Designing an antibody Fv against a plant DNA-directed RNA polymerase

The target was a DNA-directed RNA polymerase sequence from Pentapetalae: MDQEFLTAPVNSAVDKFQLIPEFLKVRGLVKQHLDSFNYFVNTGIKKIVRANDRVEATRHPYIYLRFFNVKIGKPSIMKDGNSDLISPQTCRLSDRTYAAPITVDIEYTLGSPDNLRKETRPEVNIGSMPIMLRSCCCVLNNRDEDELAKLGECPLDPGGYFIIKGNEKVILIQEQLSNNRMNNSRH

The starting Fv, numbered sequentially along each chain: VH: EVQLVQSGAEVKKPGESLKISCKGSGYTSTGYQIGWVRQMPGKGLEWMGYIYLSNSDTRYSEKFKVQVTISADKSISTAYLQWSSLKASDTAMYYCARTPDSSYSSHAYAVWGQGTLVTVSS VL: DIVMTQTPLSLSVTPGQPASISCRSSQSDVVVVLNDELHWYLQKPGQSPQLLIYEVEERASGVPDRFSGSGSGTDFTLKISRVEAEDVGVYYCMQFDSGVYTFGQGTKVEIK

Backbone model:
Amino acid sequence: MDQEFLTAPVNSAVDKFQLIPEFLKVRGLVKQHLDSFNYFVNTGIKKIVRANDRVEATRHPYIYLRFFNVKIGKPSIMKDGNSDLISPQTCRLSDRTYAAPITVDIEYTLGSPDNLRKETRPEVNIGSMPIMLRSCCCVLNNRDEDELAKLGECPLDPGGYFIIKGNEKVILIQEQLSNNRMNNSRH
Amino acid sequence: EVQLVQSGAEVKKPGESLKISCKGSGYTSTGYQIGWVRQMPGKGLEWMGYIYLSNSDTRYSEKFKVQVTISADKSISTAYLQWSSLKASDTAMYYCARTPDSSYSSHAYAVWGQGTLVTVSS
Amino acid sequence: DIVMTQTPLSLSVTPGQPASISCRSSQSDVVVVLNDELHWYLQKPGQSPQLLIYEVEERASGVPDRFSGSGSGTDFTLKISRVEAEDVGVYYCMQFDSGVYTFGQGTKVEIK
């Protein structure tokens, strides 16, 4: 059916076959964004955390705090100590940022050198990370058309962008020669 | 040498109470955790909960949190697992286990007791 | 609730041949960035469990170098390069996460 639809004659100003190459280009660019974000989450954050996962007291290294079991949670917001789940569409409609909590387990020491204790605090929220739509952290990941429709999403939307305070944002960083010069090639 | 010695096997009837013990030796620190693990006949290991001897801070598996009480007496390096009313389904081997003292050691259970067999039958 | 799933549940191995055991966490709505609190235990017939591998890949004291661990995120593997008669027993993975310990269901290793 889709093959016959794609080959059907079209008497409009827009030929459906002319749209297919452009659609594939957009999907290719989005794949790069998605791969970069997924790499950052799966590898980049791990590398940063392992380099910085221990804080020791000056001159008393037996007094320390260590992070472990780092996770990116479900996209959510915190209200009065409660966690409410969010979706891209609810963030668009409510001018919120589509973001997920970063949690760690913390190991720390208390007491004196003679009577040192090691204790653990689970699932400590250390921040919130904006989530790229259709990434490994996104609630839209691996959803079928019916599920996407229930979430208010078009199945043809490839993702690869963020929702910041209700606005869809794509990374438009361009080569830096300057602090004030922006290249229009990506805007 | 670090050791955990558990109390002896118990034969009980449904509805009776029971308290079993796990005594540690060879450790000089009180910053360690004692965990309790159940193994039903022919089944795998199930974590029940733990206690930090230093401050009696406890954590329970959701499955066991209303079924048992974990307690400790740090003056004698002993942890306890207690039932107020045993059921036949509590028939199992119960192990205690301890985390290492080392500051870079994991939360792995490195030392295990010999186990306490609890049999509950009418 | 986290579930640790081991595969296979039973393994019959010719002496001297390799063996591999997989352990997978059920944390489906969470991206696990770093999880170093994954450990492996061996329970030989009639004995208490004993620590085999801690923190994914570190061998416990006295554990032969034919045992190795690997993995990250939600997927972990224990390998035995050459299974010996003394390796018979049930192997368990265990995770410590969010203050909770969770065992896998166990993998029984036998010599055929």

All structures and effects of sequence changes described here were computed, not measured.

1. The first mutant changed VH serine 54 to leucine and VL serine 98 to alanine. VH Ser54 rested against target Arg117, while the VL Ser98 side chain hydrogen-bonded to target Lys71 and Glu123. By the model's reckoning, it bound about as well as the start, which remained the current lead. Leucine added contact with target Leu116, possibly offsetting the lost hydroxyl bonds, and alanine kept a backbone bond to target Asp105.

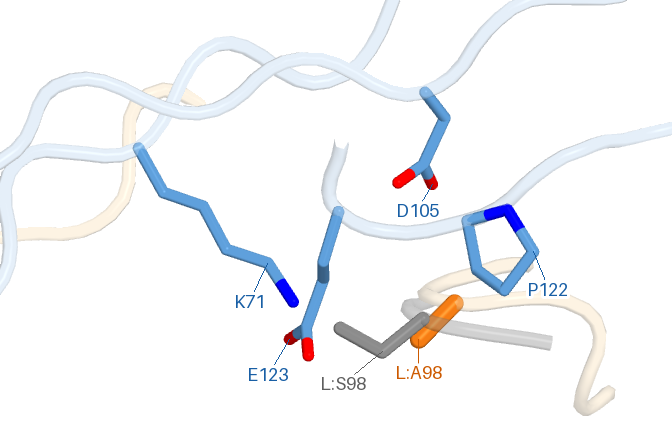
VL serine 98 (gray) to alanine (orange), with target Lys71, Asp105, Pro122 and Glu123 in blue. Dashes in these pictures mark polar contacts in a single prediction; the text counts only contacts that most of the models share.

2. VH glycine 31 to aspartate altered a residue that grazed target Leu116, Arg117 and Lys118. The predicted binding verdict: steady, so the lead stayed. Aspartate only brushed target Lys118, apparently gaining no useful charge pairing.

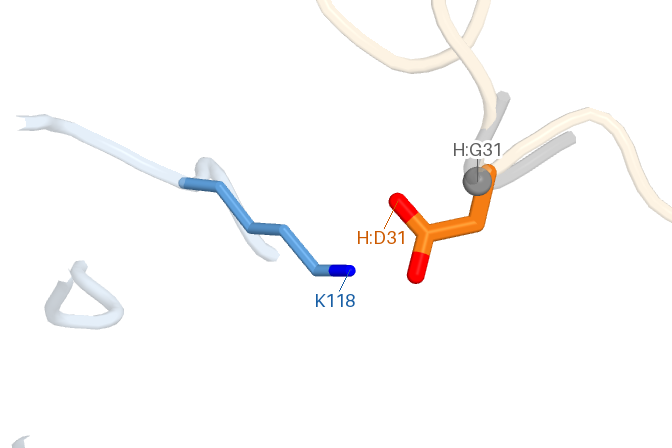
VH glycine 31 to aspartate near target Lys118, with the old binder overlaid on the new pose.

3. VL aspartate 29 to leucine replaced the salt-bridge partner of target Lys74. What this did to predicted binding was reduce it. The mutant could not be placed reliably, but leucine cannot pair with a lysine's charge, which probably mattered.

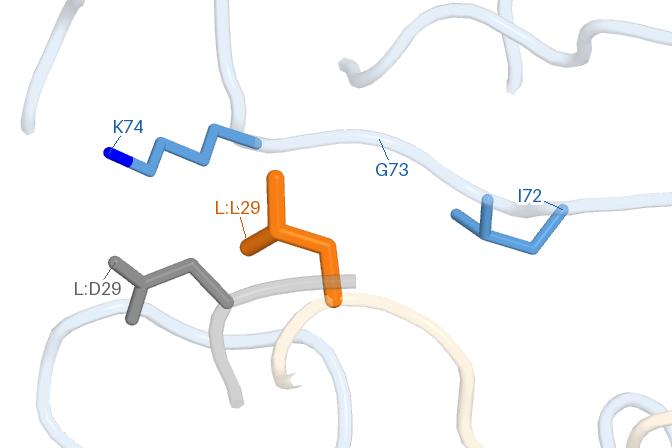
VL aspartate 29 to leucine, overlaid on the earlier pose, with target Ile72, Gly73 and Lys74.

4. VH asparagine 55 to arginine came with VL aspartate 36 to glutamate. The asparagine had hydrogen-bonded to target Glu119, and the aspartate had paired with target Arg50. The model rated this mutant level with the current lead, and it was set aside. Glutamate preserved the salt bridge. Arginine found no stable partner, though a new bond from VH Asp57 to the target Thr120 backbone may have compensated.

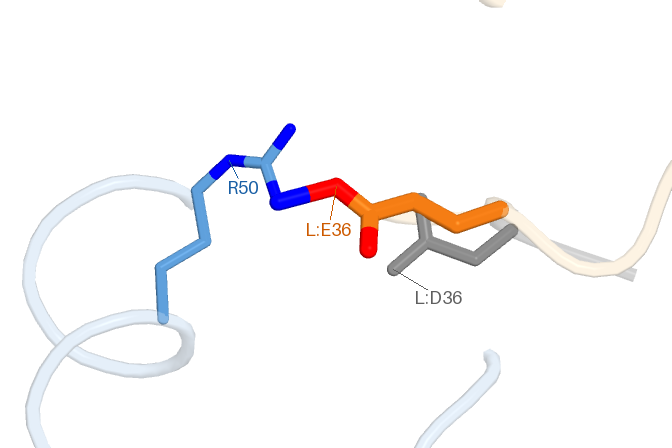
VL aspartate 36 to glutamate, with target Arg50.

5. Next came VH serine 105 to glutamate and VL phenylalanine 96 to methionine. The serine skimmed target Glu107 and Lys118, while the ring lay against target Phe68 and Thr120. The computed verdict was no real difference, and neither change was kept. Glutamate merely grazed target Arg66. Methionine retained the contact with target Phe68 and a backbone bond to Asn69, which perhaps sufficed.

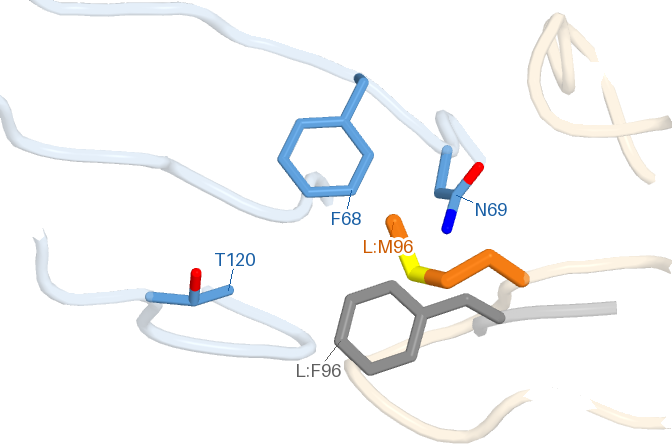
VL phenylalanine 96 to methionine, with target Phe68, Asn69 and Thr120.

6. This mutant combined VL glutamine 27 to valine with VL aspartate 97 to proline. The glutamine lightly touched target Lys71, and the aspartate formed a salt bridge with it, despite sitting near target Asp105. The effect was to lower predicted binding. Neither replacement engaged the lysine. The lost charge pair is a plausible cause, though proline's rigidity or the valine could have contributed.

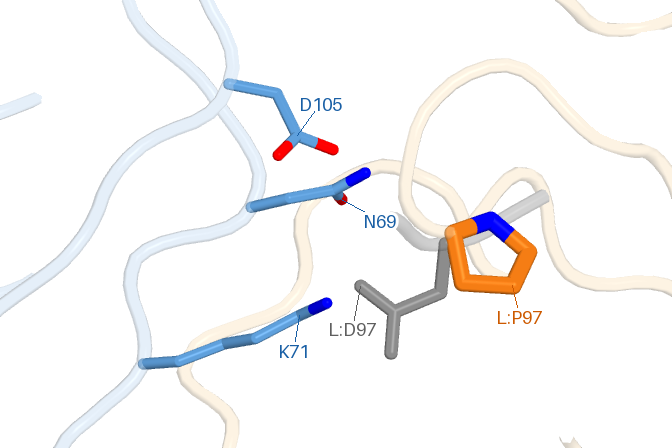
VL aspartate 97 to proline, with target Asn69, Lys71 and Asp105.

7. VH threonine 30 to serine and VH serine 105 to methionine altered glancing contacts, the former with target Asn115 and the latter with Glu107 and Lys118. As modelled, the mutant matched the current lead without replacing it. Neither new residue held on to the target, suggesting that these side chains contributed little.

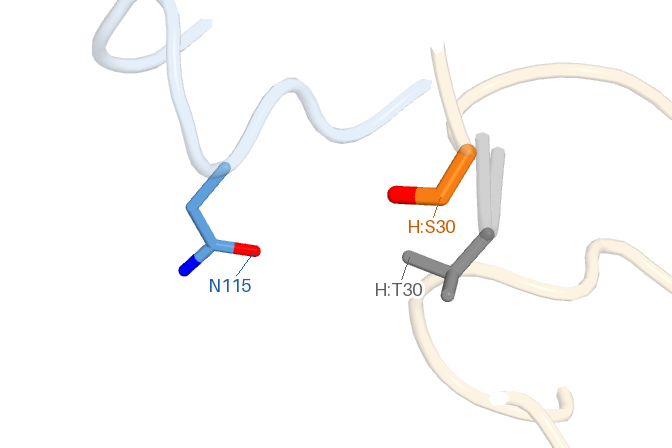
VH threonine 30 to serine, with target Asn115.

8. VL valine 30 to leucine and VL aspartate 97 to asparagine both involved target Lys71, which the valine leaned on and the aspartate paired with. The verdict on predicted binding: worsened. There was no dependable structure to inspect. As in mutant 6, removing the charge at VL 97 was a suspect, but neither mutant tested it alone.

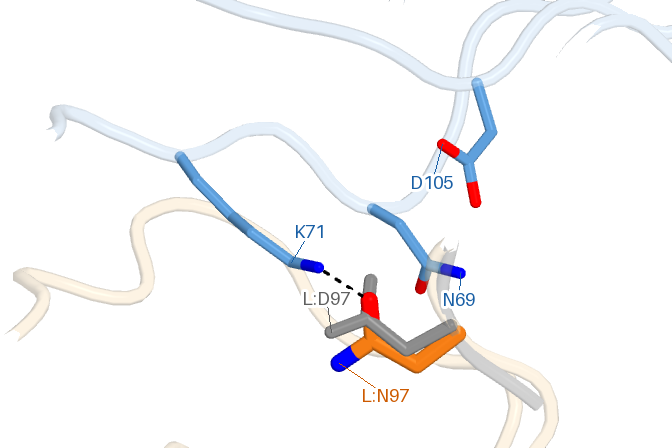
VL aspartate 97 to asparagine, with target Asn69, Lys71 and Asp105.

9. VH tyrosine 52 to leucine was paired with VL leucine 34 to arginine. The tyrosine hydrogen-bonded to target Thr120, while VL Leu34 lay against target Lys46, Arg50 and Val70. Together the changes cut predicted binding sharply, leaving the pose uncertain. Arginine was probably repelled by those basic residues, although losing the aromatic ring may also have hurt.

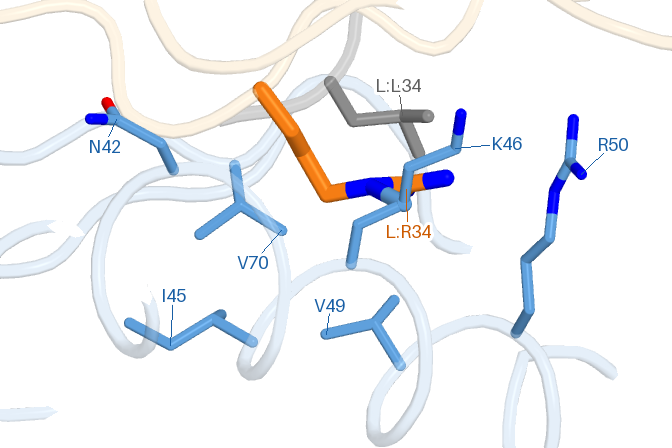
VL leucine 34 to arginine, with target Asn42, Ile45, Lys46, Val49, Arg50 and Val70.

10. VH glutamine 33 to tyrosine came with VH asparagine 55 to glutamate. The glutamine had no lasting contact, and the asparagine bonded to target Glu119. The model judged this mutant a stronger binder, and it became the current lead. Tyrosine lay against target Lys118 and hydrogen-bonded to its backbone, while glutamate found no partner. A ring suits lysine's long aliphatic stem, but the two changes were not tested separately.

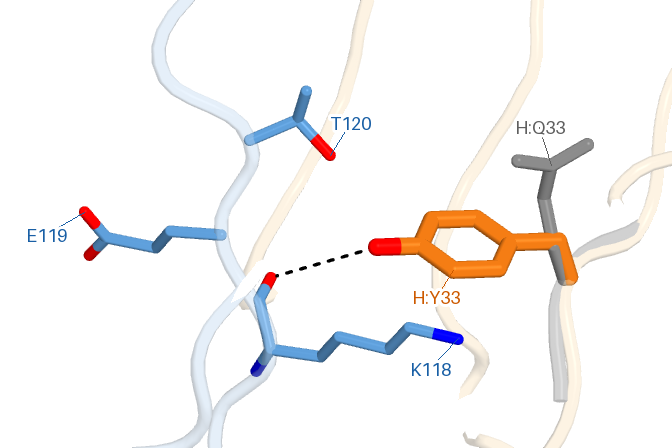
VH glutamine 33 to tyrosine near target Lys118, Glu119 and Thr120, with the old binder overlaid on the new pose.

11. The next changes were VH arginine 59 to serine and VL glycine 99 to tyrosine. The arginine bonded to the target Thr120 backbone, and the glycine brushed target Asp105. The computed verdict was weaker binding than the current lead. Serine lost contact, while tyrosine took over the backbone bond and met target Pro122. Neighbouring VL Asp97 and Ser98 lost hydrogen bonds, so the bulky ring may have disturbed their loop, though losing arginine could also explain the result.

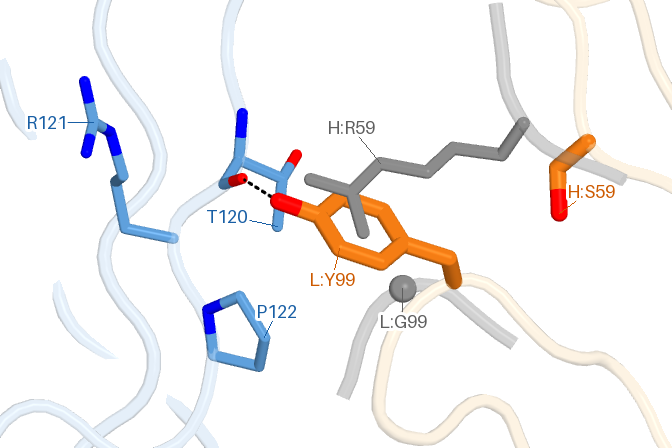
VL glycine 99 to tyrosine and VH arginine 59 to serine, with target Thr120, Arg121 and Pro122.

12. VL aspartate 36 to serine replaced a residue that now formed salt bridges with target Lys46 and Arg50. Its effect on expected binding was to weaken it. Serine only skimmed target Asn69. Since glutamate had been tolerated in mutant 4, negative charge seemed to be what mattered here.

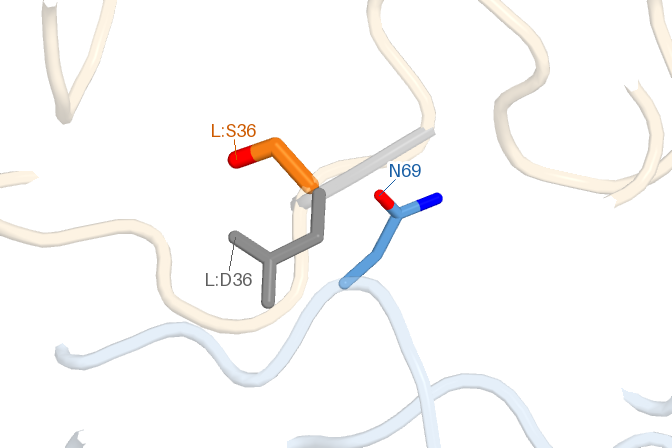
VL aspartate 36 to serine near target Asn69, with the old binder overlaid on the new pose.

13. VH glycine 31 to asparagine accompanied VL leucine 34 to aspartate. The glycine had no settled contact, while the leucine touched target Asn42, Ile45, Lys46 and Val70. By the model's estimate, this mutant bound more strongly, and it became the current lead. Asparagine hydrogen-bonded to the backbone of target Pro113 and Leu116. Aspartate formed a salt bridge with target Arg50 and backbone bonds with Asn69 and Val70. An acid plausibly suited the basic helix, but either change could have driven the gain.

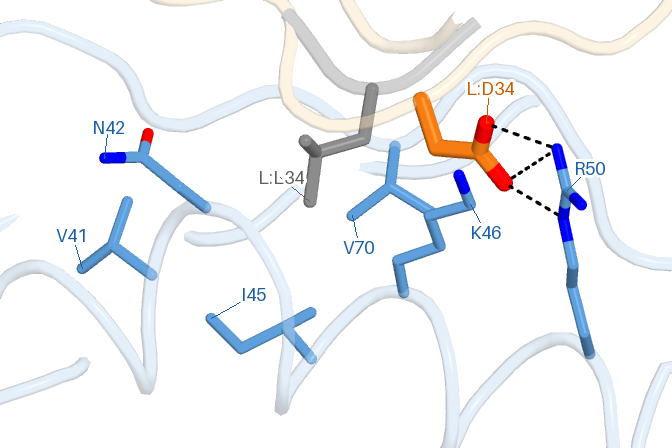
VL leucine 34 to aspartate, with target Val41, Asn42, Ile45, Lys46, Arg50 and Val70.

14. VL aspartate 34 to glutamate lengthened that new partner of target Arg50. The modelled binding verdict: worsened. Glutamate paired with both target Lys46 and Arg50, yet the backbone bond to Asn69 disappeared. Fit apparently mattered as well as charge.

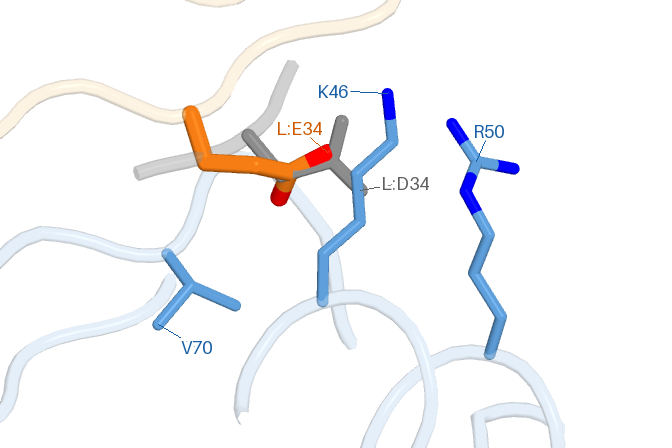
VL aspartate 34 to glutamate, with target Lys46, Arg50 and Val70.

15. VL glutamine 27 to arginine was combined with VL serine 98 to lysine. The glutamine now hydrogen-bonded to target Lys71, and the serine's backbone to target Asp105. The pair reduced predicted binding relative to the current lead. Lysine kept the backbone bond, and arginine paired with target Glu123 but sat close to Lys71. Repulsion may have outweighed the new salt bridge.

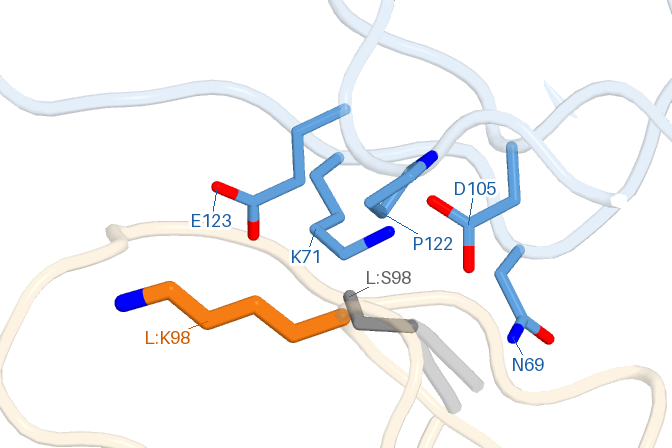
VL serine 98 to lysine, with target Asn69, Lys71, Asp105, Pro122 and Glu123.

16. VL glycine 99 to alanine added a methyl group where the current lead had no consistent contact. The model reckoned this a stronger binder, and the change was kept. Alanine nestled against target Thr120 and Pro122, while VH contacts around target Leu116 to Lys118 rearranged. The methyl probably filled a small gap without the disruption seen in the tyrosine-bearing mutant 11.

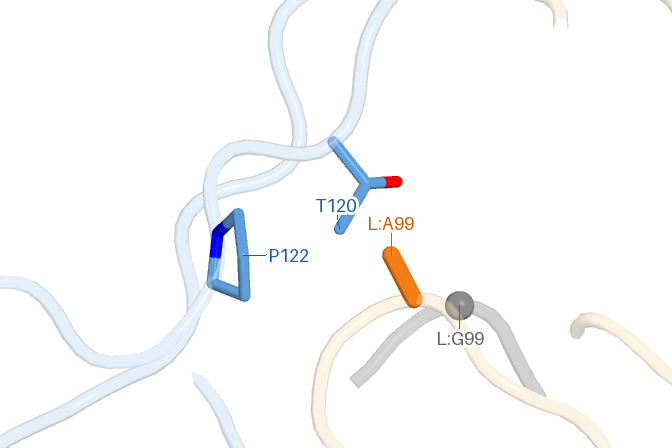
VL glycine 99 to alanine, with target Thr120 and Pro122.

The best design was mutant 16, carrying VH Asn31, Tyr33 and Glu55 with VL Asp34 and Ala99. It was predicted to bind far better than the start.

Its sequence: VH: EVQLVQSGAEVKKPGESLKISCKGSGYTSTNYYIGWVRQMPGKGLEWMGYIYLSESDTRYSEKFKVQVTISADKSISTAYLQWSSLKASDTAMYYCARTPDSSYSSHAYAVWGQGTLVTVSS VL: DIVMTQTPLSLSVTPGQPASISCRSSQSDVVVVDNDELHWYLQKPGQSPQLLIYEVEERASGVPDRFSGSGSGTDFTLKISRVEAEDVGVYYCMQFDSAVYTFGQGTKVEIK

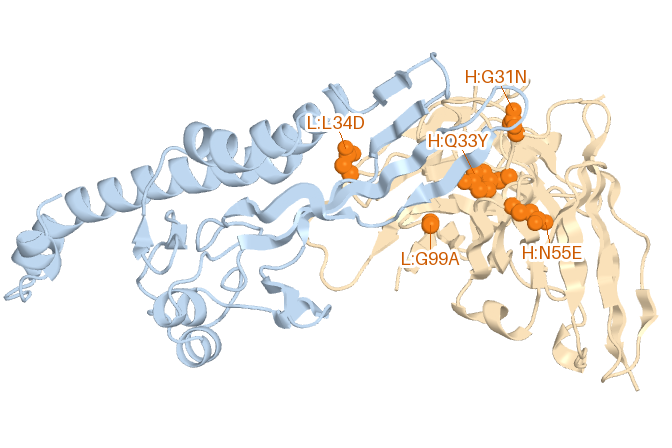
The final complex, with the target pale blue, the binder pale orange and side chains that differ from the start as orange spheres.

For this target, the predictions favored a VL loop that paired its backbone with the target's Asn69 to Lys74 stretch, supported by acids facing basic residues. VL Asp29 met target Lys74, VL Asp34 and an acid at VL 36 met Arg50, VL Glu37 met Arg66, and VL Asp97 met Lys71. They also favored a small alanine at VL 99, with hydrophobic VL Phe96 against target Phe68. VH Asn31 and Tyr33 covered target Leu116 and Lys118, though each arrived with a second change. The predictions argued against removing the acids at VL 29, 36 and probably 97, lengthening VL Asp34, and, less certainly, adding bulk at VL 99 or positive charge near target Lys46, Arg50 or Lys71.